# Side-chain changes in a minibinder against a Rhodococcus EthD domain-containing protein

The target is an EthD domain-containing protein from Rhodococcus.

Target sequence: MHTLMVLYGRPDDHDAFRAYYRDTHLPIARKLPGVRAIRHTVDIAAAEGPTPFAAIFEADFDSAEEMFAALASPEGAAAQADVPHFATGGVQILHFEPTST

Starting binder: SEAERRRNAALAEILIRALYMAFQSGGREAMERVLEKAMPRMSPGQQRALLEALEEKIRRPEGGPGAEEQAEMVRAAFRRFRELVEEDEANQ

Every structure and effect on binding described here comes from computation, not experiment.

## 1. A38->F + Q46->F

In the starting binder, our first template, A38 on helix 2 grazes target A72, and Q46 on helix 3 grazes target P74. Predicted engagement of the target wanes with these changes. The candidate has no reliable pose; perhaps one or both rings are too bulky.

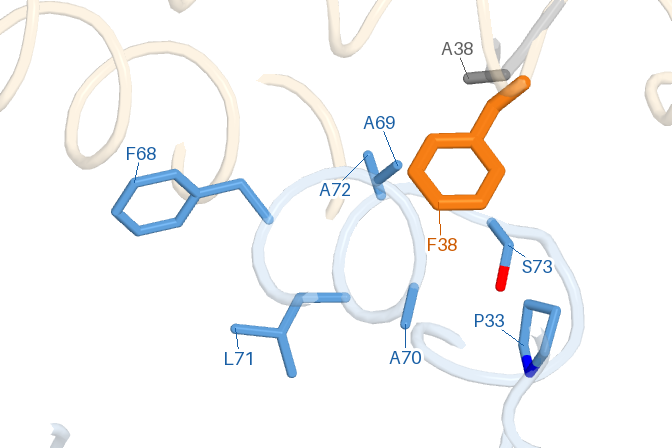
A38->F laid onto the template's pose near target A69, A72 and S73, with the old side chain gray, the new one orange and target residues blue. Only one of the repeated predictions is pictured each time, with dashes for its possible hydrogen bonds; only those that persist from model to model count as bonds in the text.

## 2. Q46->Y

Here only the glutamine skimming target P74 changes. Given Q46->Y, modelled binding drops. The placement is again uncertain, and I suspect an aromatic ring fits poorly here.

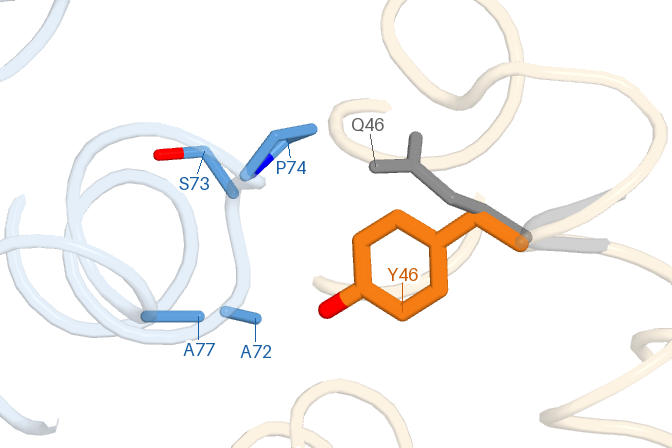
Q46->Y laid onto the template's pose near target S73, P74 and A77.

## 3. K37->Y + Q46->V

K37 on helix 2 lies against target E66 and A69, forming a salt bridge with the glutamate, while Q46 brushes target P74. For this pair, predicted binding gets worse. No dependable pose emerges; losing the lysine's charge may matter, but the changes cannot be separated.

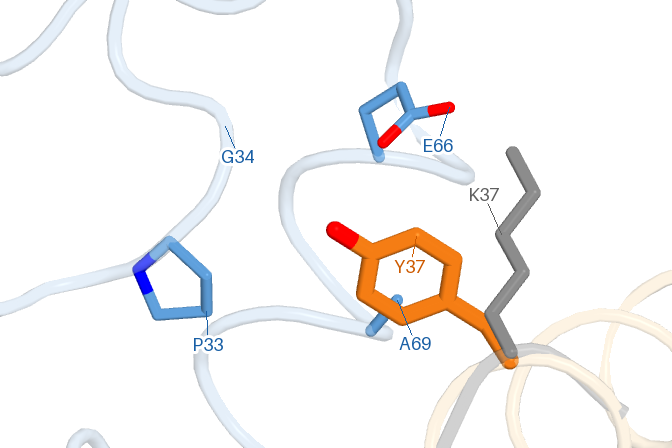
K37->Y laid onto the template's pose near target E66 and A69.

## 4. A18->V

A18 on helix 1 sits against target L71 and A72. Predicted engagement intensifies greatly, and this candidate becomes the template. Valine contacts target F68 and L71, probably filling hydrophobic space that alanine leaves empty. The gain comes even though binder I14 loses target A77, and binder K37 loses target A69 and its salt bridge.

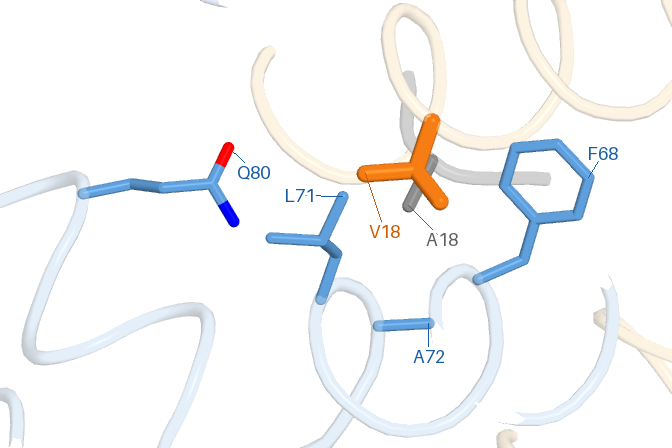
A18->V beside target F68, L71 and A72.

## 5. R33->Y

R33 on helix 2 forms a salt bridge with target E65. With tyrosine there, computed binding drops. The new residue touches target E65 and hydrogen-bonds to target E66. Perhaps a bulky neutral ring suits this acidic patch less well than arginine.

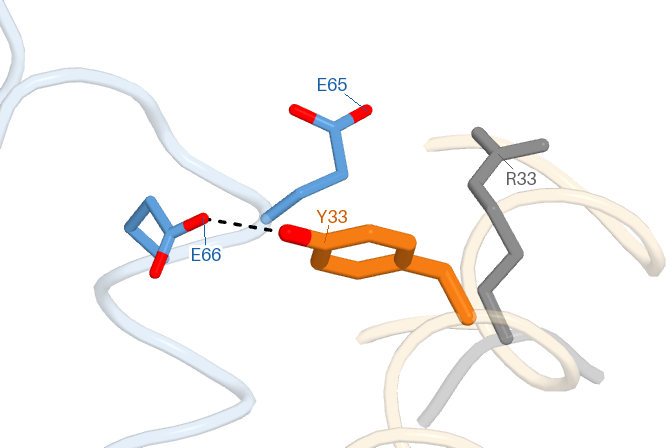
R33->Y beside target E65 and E66.

## 6. M21->L + Q70->L

M21 on helix 1 rests on target F68; Q70 on helix 4 makes no lasting target contact. Here predicted binding gets much worse. L21 only grazes target F68, L70 stays off the interface, and binder R41 loses target P74. Either altered packing or an effect on the binder's own fold could be responsible.

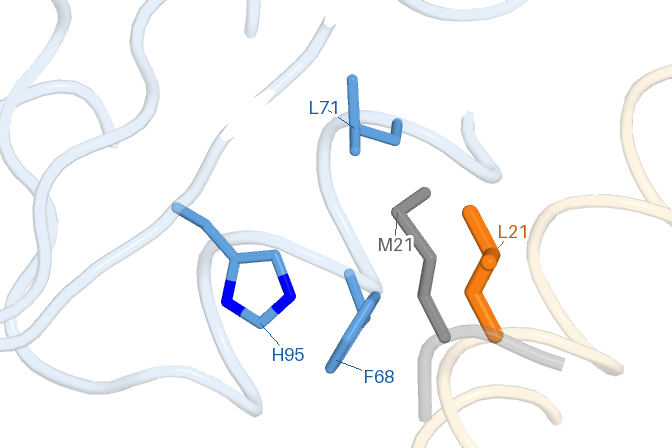
M21->L near target F68, L71 and H95.

## 7. R41->F

R41 on helix 2 leans on target P74 and pairs with target E75. Modelled engagement wanes with phenylalanine. The ring keeps the proline contact but cannot form the salt bridge, which suggests the charge matters.

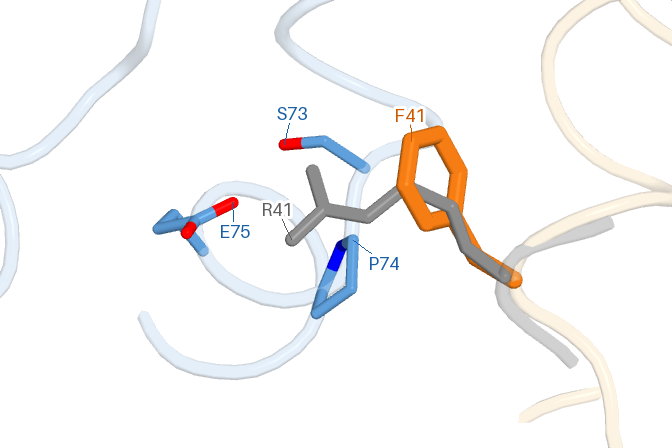
R41->F beside target P74 and E75.

## 8. A38->T + R41->P

Binder A38 lightly touches target A72, while R41 engages target P74 and E75. Given both changes, predicted binding drops sharply. T38 settles against target A72, but P41 has no stable partner. Proline removes the salt bridge and may distort helix 2, though threonine could share the blame.

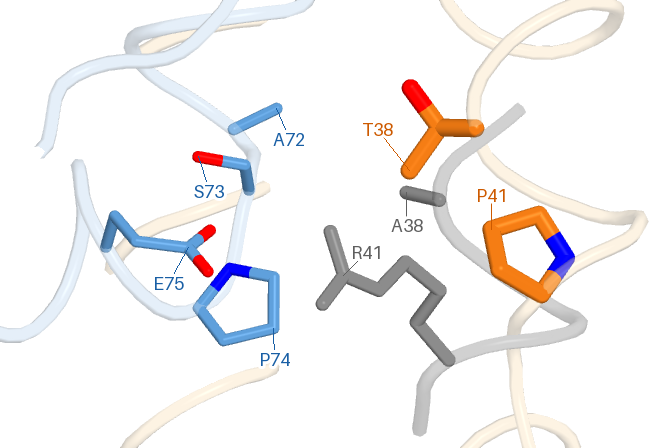
A38->T + R41->P near target A72, P74 and E75.

## 9. A22->L + R41->N

A22 on helix 1 lies against target F68, and R41 bridges to target E75. With this pair, computed binding gets far worse. The binder cannot be placed reliably; crowding at 22 and lost charge at 41 are both plausible causes.

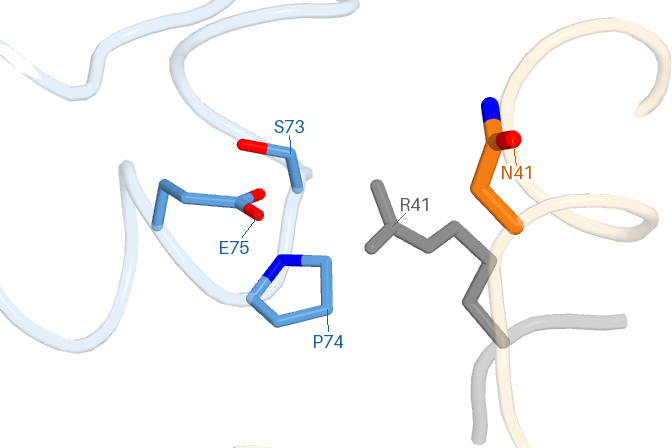
R41->N near target P74 and E75.

## 10. A30->L

A30 on helix 2 has no consistent contact with the target. Predicted engagement intensifies with leucine, which joins V18 in the template. L30 reaches target E65 and F68, apparently extending the hydrophobic cover around the ring. Binder K37 also regains target A69 and its salt bridge to target E66.

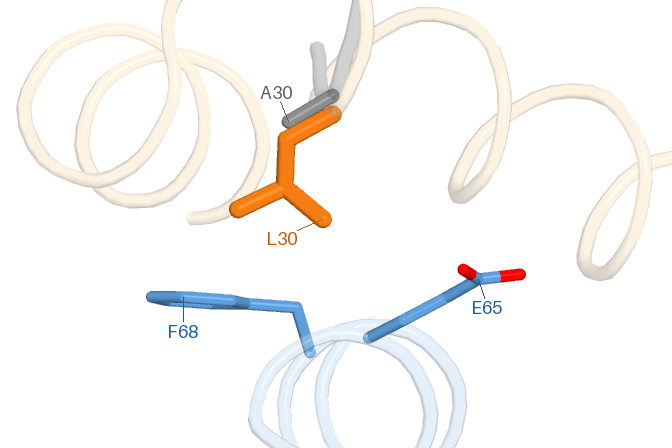
A30->L beside target E65 and F68.

## 11. A22->Y

The binder's A22, against target F68, now changes alone. Modelled binding drops steeply. There is no trustworthy pose, as in the candidate with leucine here, so the space probably admits only a small side chain.

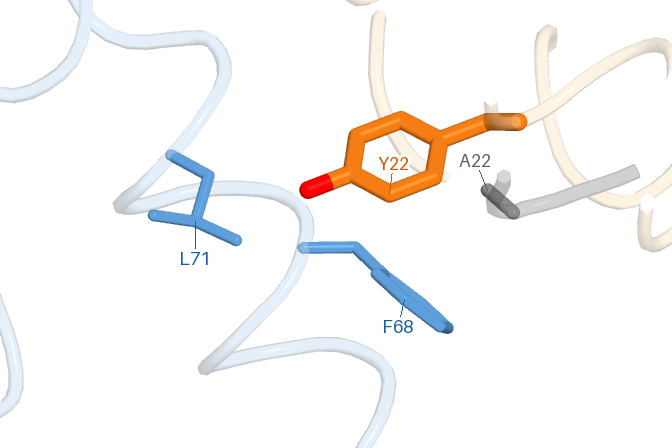
A22->Y near target F68 and L71.

## 12. L11->E

L11 on helix 1 contacts target A77. With glutamate, predicted binding stays about where it was, and the template keeps leucine. E11 still meets target A77, presumably through its methylene groups, while binder A38, R41 and Q46 gain contacts without clear benefit.

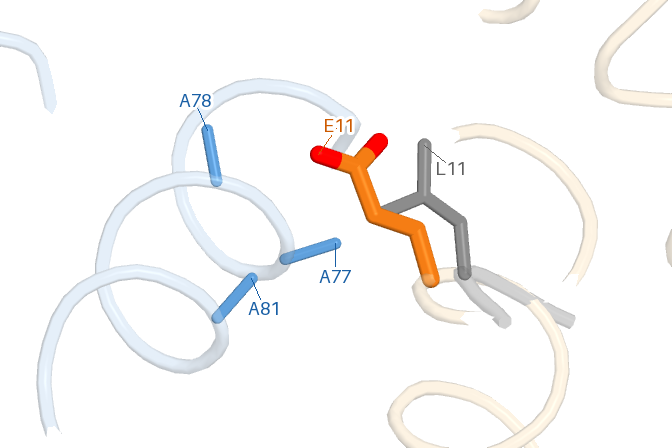
L11->E near target A77, A78 and A81.

## 13. A10->E + L15->I

On helix 1, A10 has no regular target partner and L15 touches target A72. Computed engagement intensifies, and both changes enter the template. I15 spans target A72 and A77, E10 skims target A81, and binder K37, A38 and R41 gain contacts. Isoleucine may fit this alanine-rich surface better, but neither change is tested alone.

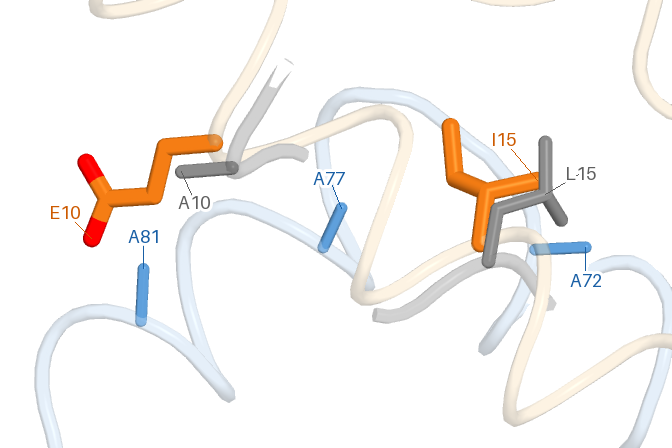
A10->E + L15->I near target A72, A77 and A81.

## 14. M21->R

Binder M21 lies on target F68. Given arginine, predicted binding stays roughly level, and methionine is retained. R21 hardly reaches the ring, and binder V18 loses touch with it. Weaker packing at 21 therefore seems insufficient to explain candidate 6.

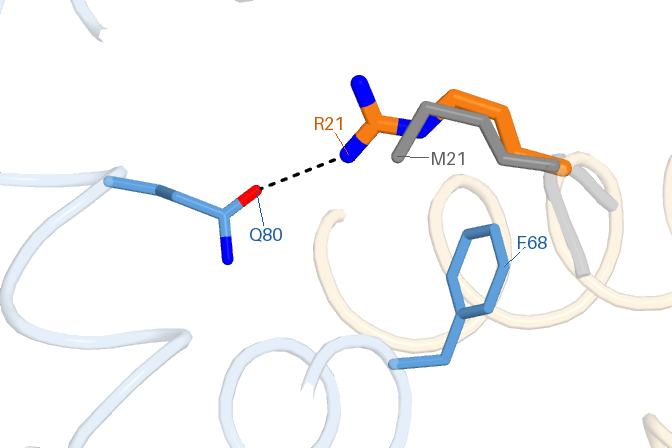
M21->R near target F68 and Q80.

## 15. I14->F + L30->N

I14 on helix 1 contacts target A77, Q80 and A81, while L30 covers target E65 and F68. For this combination, modelled binding gets much worse. F14 shifts to target G76, A77 and Q80, binder I15 loses target A77, and N30 only brushes leucine's former partners. Lost hydrophobic cover is a likely cost, and the larger residue at 14 may add to it.

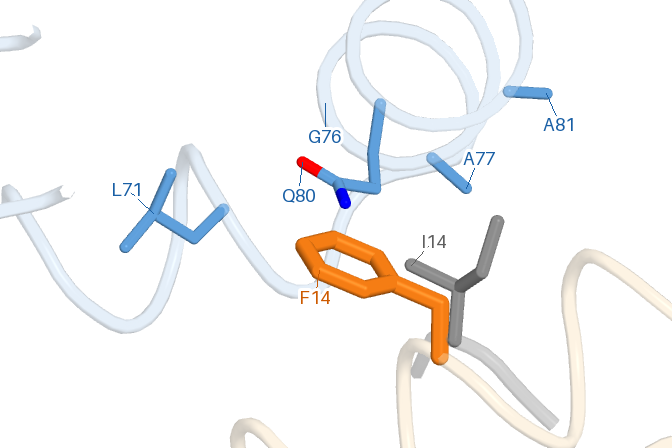
I14->F near target G76, A77, Q80 and A81.

## 16. R33->A + Q46->L

Binder R33 pairs with target E65, and Q46 now rests against target P74. Predicted engagement persists essentially unchanged, and the template stands. A33 still touches target E65, and L46 target P74. The salt bridge appears dispensable, unless leucine compensates for its loss.

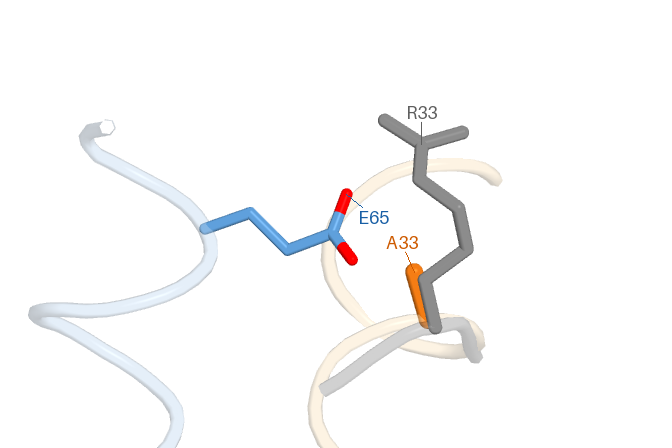
R33->A beside target E65.

## 17. V34->W

V34 on helix 2 sits against target F68. With tryptophan, computed binding drops heavily. No convincing pose is found, probably because the indole is too large for this closely packed spot.

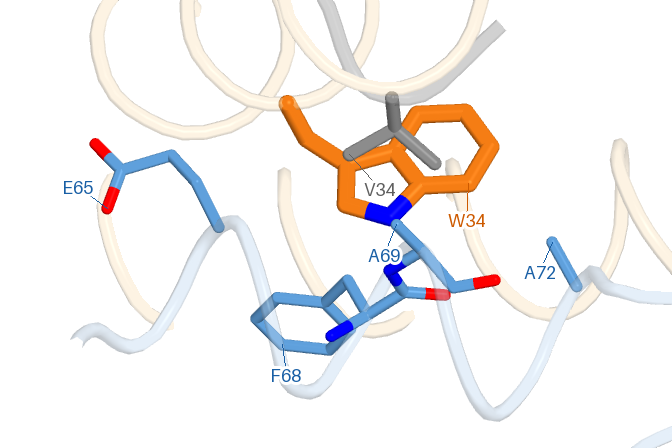
V34->W near target E65, F68, A69 and A72.

## 18. V18->Q

Binder V18 contacts target F68, L71 and A72. With glutamine, predicted binding stays about where it was, so valine remains. Q18 gives up target F68, keeps L71 and A72, and hydrogen-bonds to target Q80, which may offset the lost packing.

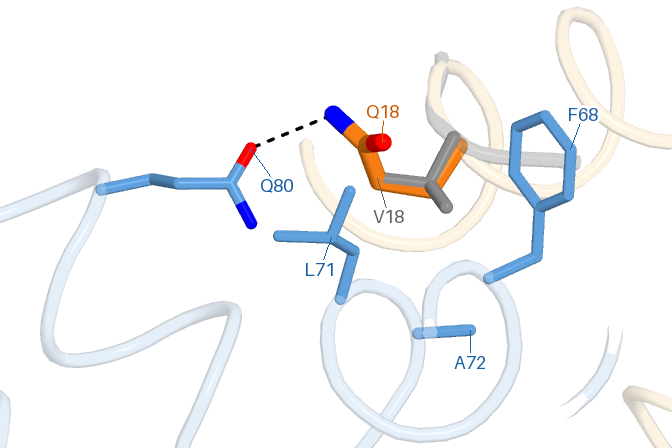
V18->Q near target F68, L71, A72 and Q80.

## What this target wants from a binder

The best design is candidate 13, carrying A10->E + L15->I + A18->V + A30->L. Its interface is confidently modelled, and its predicted binding is far better than the starting binder's.

Final binder: SEAERRRNAELAEIIIRVLYMAFQSGGRELMERVLEKAMPRMSPGQQRALLEALEEKIRRPEGGPGAEEQAEMVRAAFRRFRELVEEDEANQ

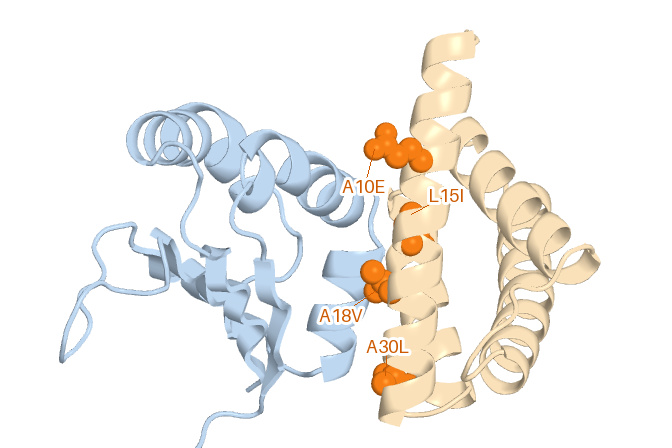
The final complex, with the target pale blue, the binder pale orange and side chains that differ from the start as orange spheres.

The predictions favor compact hydrophobic side chains on binder helices 1 and 2. V18, A22, L30 and V34 surround target F68, while binder I14 and I15 cover the target's alanine-rich surface around A72, A77 and A81. Position 18 seems to need more than alanine, with valine and glutamine doing comparably, and position 30 benefits from leucine's reach. The evidence for I15 comes only alongside E10.

Beside this patch, the models favor arginine at binder position 41, opposite target E75. Binder K37 pairs with target E65 and E66, though its contribution is never isolated. The binder tolerates glutamate at 11, arginine at 21, and alanine at 33 together with leucine at 46.

The predictions argue against bulk at binder positions 22 and 34, tyrosine at 33 or 46, and removing the positive charge at 41. Every candidate that introduces an aromatic ring fares worse, so modest aliphatic additions look like the better way to fill this interface.